A loop leucine, touched by four binder side chains at once, marks the binding site on small ribosomal subunit protein eS24 from Methanothrix thermoacetophila. All structures and binding outcomes here are predicted rather than measured.

Target: MDIEIVSERENPLLKRREIVLKVIHGEGPTPTRKSVVERLAAIKDSKPGLVVVRKMNSLFGRRESIAHARIYESEERMRQVENPHIVKRNVFTEQKEAS

Starting 65-residue minibinder: SSYKIVAAFFEEFIKRAKQLDDDLIDPAIDTGSNIAYKLIEQGEDDPEKIRRTFDEIFLKFKAQQ

Co-folded model of the target and the binder:
Amino acid sequence: MDIEIVSERENPLLKRREIVLKVIHGEGPTPTRKSVVERLAAIKDSKPGLVVVRKMNSLFGRRESIAHARIYESEERMRQVENPHIVKRNVFTEQKEAS
Amino acid sequence: SSYKIVAAFFEEFIKRAKQLDDDLIDPAIDTGSNIAYKLIEQGEDDPEKIRRTFDEIFLKFKAQQ
Repeated sequence: MDIEIVSERENPLLKRREIVLKVIHGEGPTPTRKSVVERLAAIKDSKPGLVVVRKMNSLFGRRESIAHARIYESEERMRQVENPHIVKRNVFTEQKEAS
Repeated sequence: SSYKIVAAFFEEFIKRAKQLDDDLIDPAIDTGSNIAYKLIEQGEDDPEKIRRTFDEIFLKFKAQQ
């Protein structure tokens, strides 16, 4: 799996970076949201817990996806700004999948 | 300054927007962010105009619930 940054902008009022990226699958299975989070965090030298992938849409007939991601300056800001449903999904993904 | 005044009202708007239905929170904050930057770009520093602007955005989204 490779990723390419399509666009990146700063949002100082929300204290986050807003990133659109292309996920190039390769010969393997469709990449998971978690794998994209970890790869983007590594590329941007950020913590995975500060990275949110809001949506990832595959391109029909292609082995590529478009992902919309955000990188927050802090967990506190992420909780203040981000949709609670998305925050819960990120926490659930990093923790046991019991519920 | 315009930035500080608009930012303060935008912080209050974020708190109100988080009370909306789950599917409206992101659109509301995104709209509020865009308008906040427009107000800053215009140099708007009238507290009543800024407050009215954010109130109107909030009420539009609240009416969709």

That leucine is target L13, surrounded by Y3 and F10 from binder helix 1 and Y37 and I40 from helix 2. Substitutions are all in the binder. Each variant is built on and compared with the reference, the best design so far.

## Variant 1: S33->N

The S33->N variant is expected to bind the target more tightly than the starting design. On helix 2, asparagine keeps serine's hydrogen bond to target N11 and also reaches target L14, added packing that plausibly explains the gain. This becomes the reference.

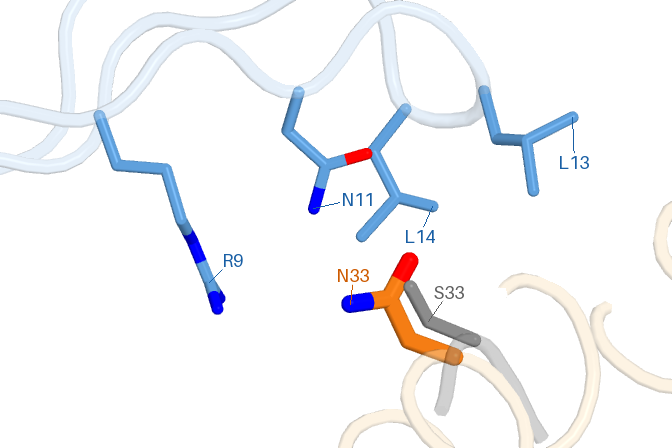
S33->N near target R9, N11, L13 and L14, with the old side chain gray, the new one orange and target residues blue. These views use one predicted model apiece and draw its polar contacts as dashes; a bond that most other predictions lack is treated as absent in the text.

## Variant 2: F9->N, D26->E, Y37->M

The variant with F9->N, D26->E and Y37->M is predicted to bind about as well as the reference, which stays. Binder position 9 has no lasting target contact either way. E26 keeps the salt bridge to target R54 and adds one to R70. M37 still lies against target L13 but gives up tyrosine's hydrogen bonds to N11 and the L13 backbone. Gains and losses may cancel.

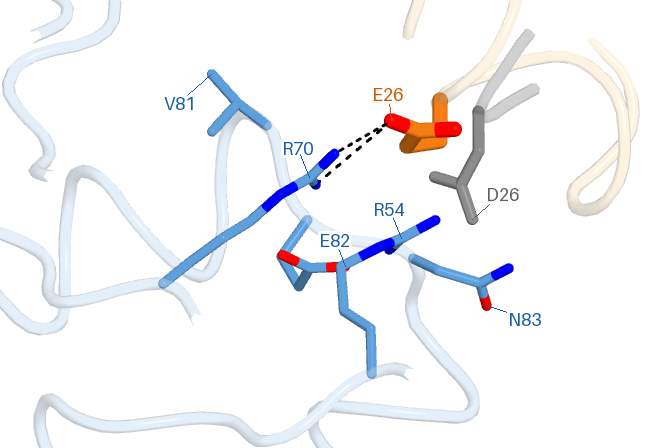
D26->E with target R54, R70, V81, E82 and N83.

## Variant 3: F10->A, I25->T, Y37->W

Carrying F10->A, I25->T and Y37->W, the modelled complex appears far less stable than the reference. No reliable binding arrangement emerges. Alanine removes the ring that covers target L13 and L14, and tryptophan lacks tyrosine's hydroxyl, while binder I25 only grazes target N83. Individual effects cannot be separated.

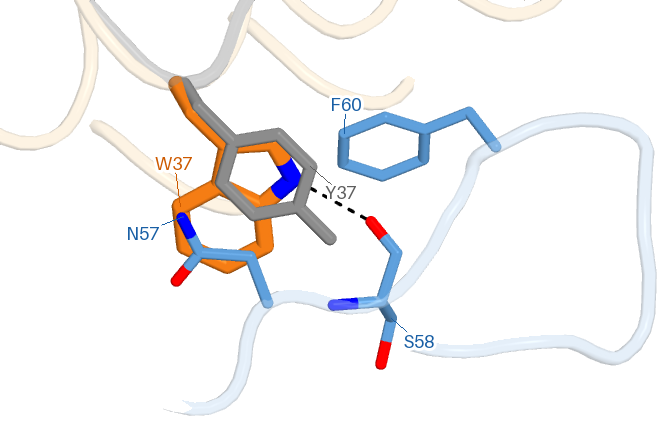
Y37->W, with the old binder overlaid on the new pose, near target N57, S58 and F60.

## Variant 4: E11->W, Y37->W

Once E11->W and Y37->W are made, the predicted interaction is severely undermined. On helix 1, W11 trades a salt bridge with target R77 for broad packing on L13, L14, R77, Q80 and V81. W37 touches target P12 and L13 but loses both tyrosine hydrogen bonds. The extra bulk apparently cannot make up for those polar pairings.

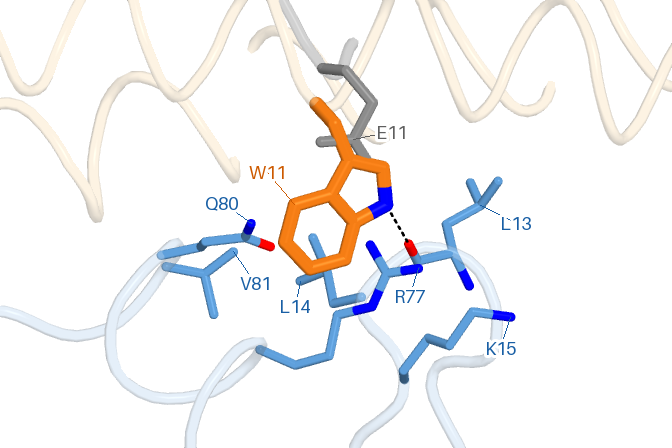
E11->W among target L13, L14, R77, Q80 and V81.

## Variant 5: Y37->F

Predicted affinity after Y37->F is sharply reduced. Only a hydroxyl is removed, yet the binder can no longer be placed with confidence. This suggests that an aromatic ring here needs polar anchoring to the target loop.

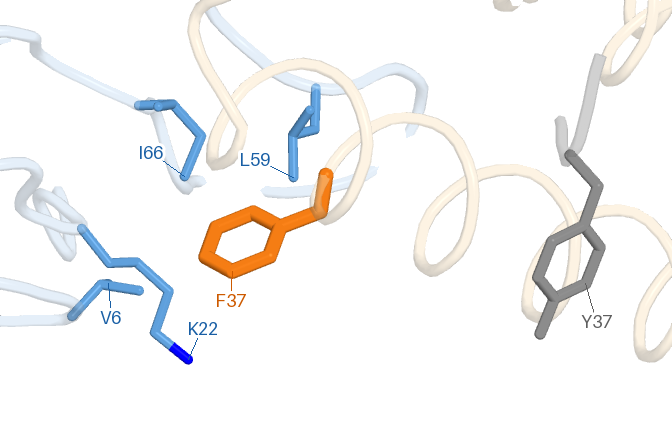
Y37->F, with the old binder overlaid on the new pose, near target V6, K22, L59 and I66.

## Variant 6: S2->A, Y37->M

The variant with S2->A and Y37->M is expected to bind about as tightly as the reference, which is retained. Binder position 2 makes no persistent target contact, and M37 again keeps only the packing on target L13. Flexible methionine may fit the loop without the hydrogen bonds a rigid ring seems to need.

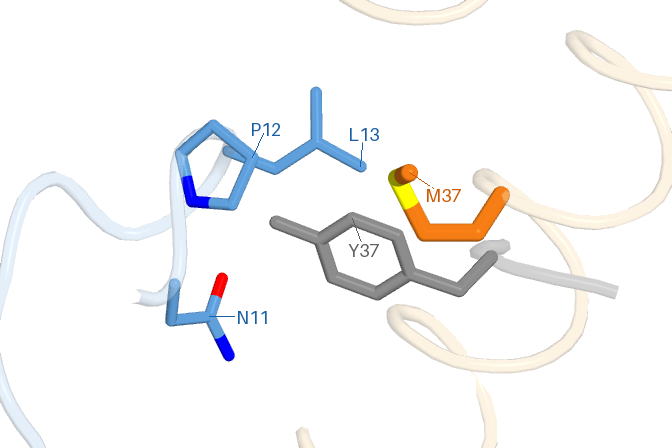
Y37->M beside target N11, P12 and L13.

## Variant 7: D30->N, L59->E

The variant with D30->N and L59->E is predicted to bind more avidly than the reference. Neither position 30 on helix 2 nor 59 on helix 3 steadily touches the target, before or after, so contacts do not explain the gain. Both substitutions carry forward.

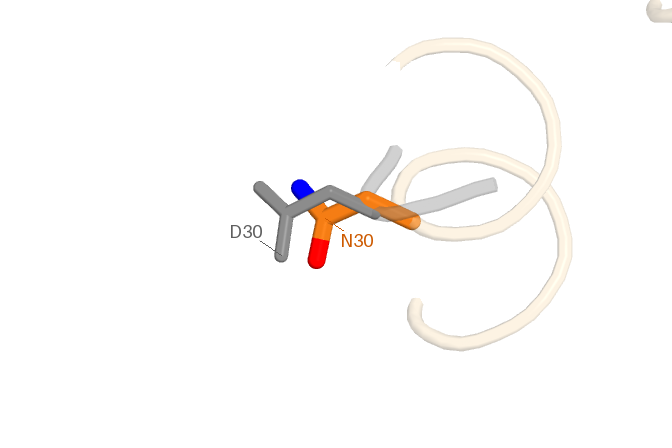
D30->N, with no target residue close enough to draw.

## Variant 8: K4->R, D26->E

With K4->R and D26->E, the computed complex appears much less stable than the reference. Its geometry becomes uncertain. In the reference, K4 has no regular target partner, while D26 bridges target R54 and R70. Longer glutamate might fit those arginines poorly, but variant 2 tolerates it, leaving the cause unresolved.

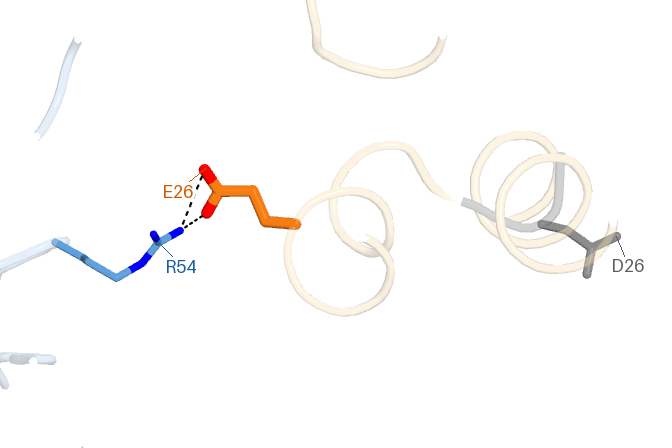
D26->E, with the old binder overlaid on the new pose, near target R54.

## Variant 9: I35->V, Y37->M, K60->R

Making I35->V, Y37->M and K60->R is predicted to undermine the interaction badly. The binder finds no dependable placement. Of the replaced residues only Y37 consistently touches the target, yet methionine is tolerated there in earlier variants, so its lost hydrogen bonds are an incomplete explanation.

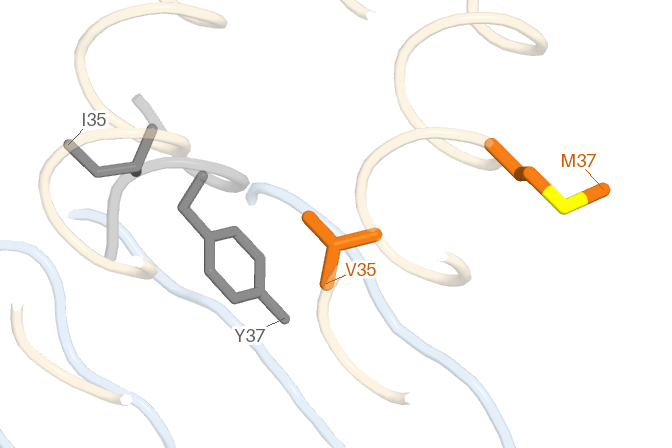
Y37->M and I35->V, with the old binder overlaid on the new pose and no target residue near enough to draw.

## Variant 10: Y37->M, K60->R

Expected affinity after Y37->M and K60->R is greatly reduced. Placement is again uncertain, so the loss does not require I35->V. Suspicion falls on K60->R in helix 3, alone or together with methionine, though no contact shows why.

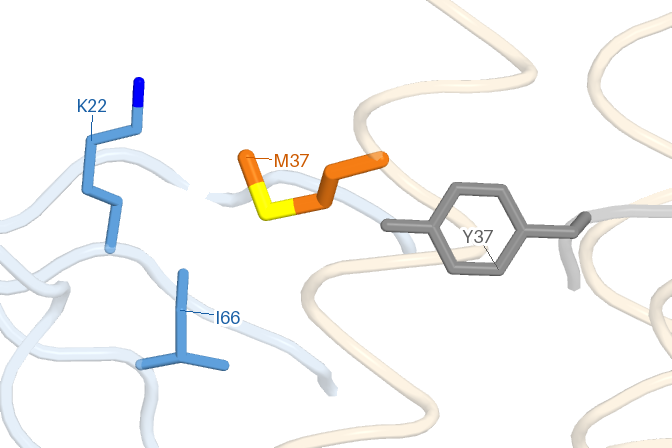
Y37->M, with the old binder overlaid on the new pose, near target K22 and I66.

## Variant 11: Y3->F, I35->V, Y37->M

The variant with Y3->F, I35->V and Y37->M is expected to bind more tightly than the reference. F3 and M37 both rest against target L13, as the tyrosines do, while V35 has no lasting target contact. A less polar surround may suit that leucine, although no substitution is isolated. The contrast with variant 9 fits either a harmful R60 or a helpful F3. All three substitutions enter the reference.

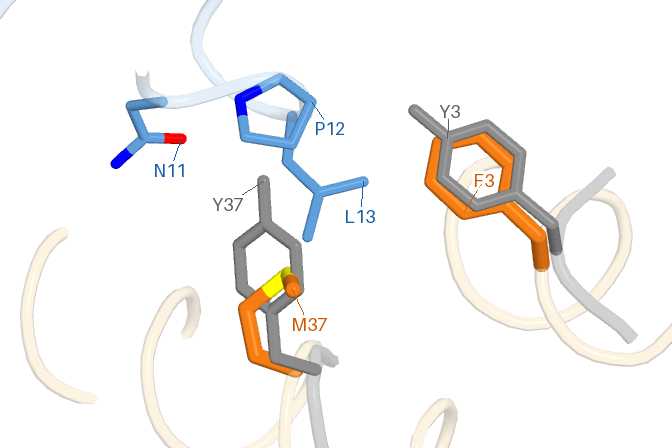
Y37->M and Y3->F around target N11, P12 and L13.

## Variant 12: N33->S

The N33->S variant is predicted to bind about as well as the reference. In this background serine also touches target L14, which may be why asparagine no longer offers an advantage. The reference keeps N33.

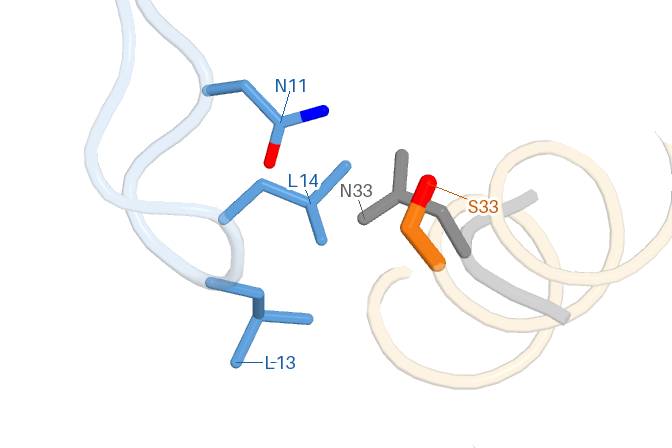
N33->S beside target N11, L13 and L14.

## Variant 13: D22->S

Carrying D22->S, the predicted complex appears less stable than the reference. This helix 2 position keeps its backbone hydrogen bond to target N83 and gains another to that residue, but loses the one to H85. Aspartate's longer, charged side chain probably serves the histidine better.

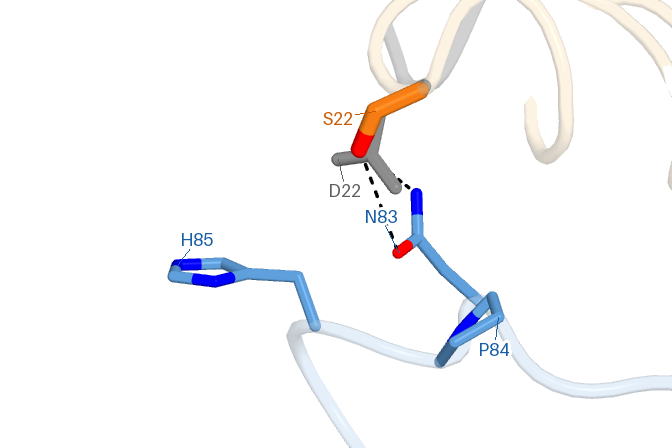
D22->S with target N83, P84 and H85.

## Variant 14: F3->Y, N30->D, N33->S

Once F3->Y, N30->D and N33->S are made, the modelled interaction is greatly weakened. Y3 and S33 keep their packing on target L13 and L14, respectively. Position 30 exchanges a hydrogen bond to target R16 for a salt bridge to R9, bringing negative charge near target E18. Binder D22 also loses its backbone bond to target N83. Repulsion may contribute, but N30->D is not tested alone.

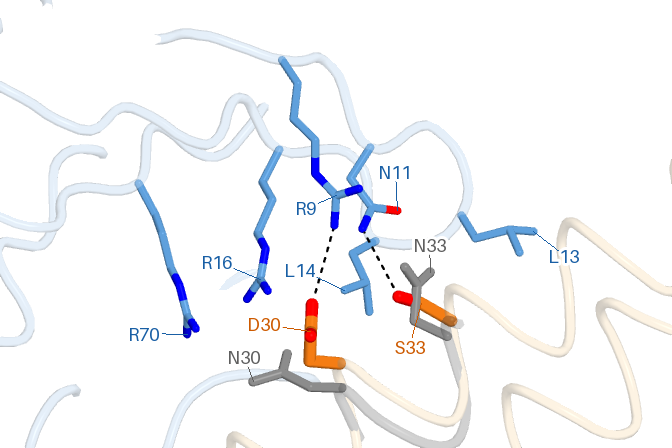
N33->S and N30->D near target R9, N11, L14 and R16.

## What the target wants

The best design is variant 11, predicted to bind far better than the start. It carries Y3->F, D30->N, S33->N, I35->V, Y37->M and L59->E.

Final sequence: SSFKIVAAFFEEFIKRAKQLDDDLIDPAINTGNNVAMKLIEQGEDDPEKIRRTFDEIFEKFKAQQ

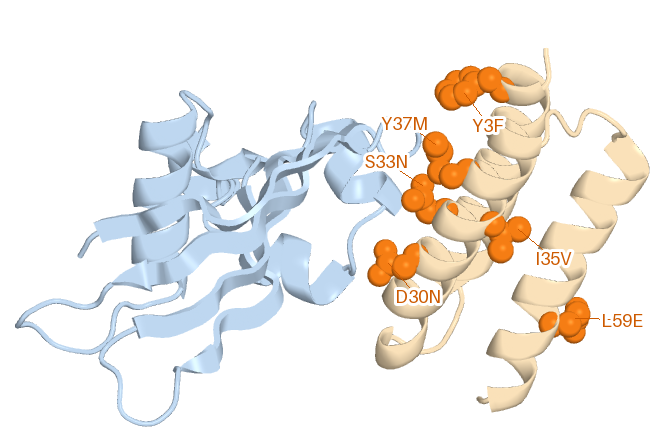
The final complex, with the target pale blue, the binder pale orange and side chains that differ from the start as orange spheres.

The predictions favor a hydrophobic cover for the target's leucines: binder F3, F10, M37 and I40 on L13, and F10 and I29 on L14, helped by asparagine or serine at 33. Position 37 accepts tyrosine or, in some backgrounds, methionine.

Around this patch they favor polar partners: acidic E11 for target R77, acidic D26 for target R54 and R70, neutral N30 for target R16, and D22 for target N83 and H85. Binder K18 donates hydrogen bonds to the target backbone at R79, Q80 and E82.

They disfavor phenylalanine at 37 and serine at 22. W37, W11, A10, T25, R4, R60 and a return to D30 also merit caution, though each fares badly only in variants with other substitutions.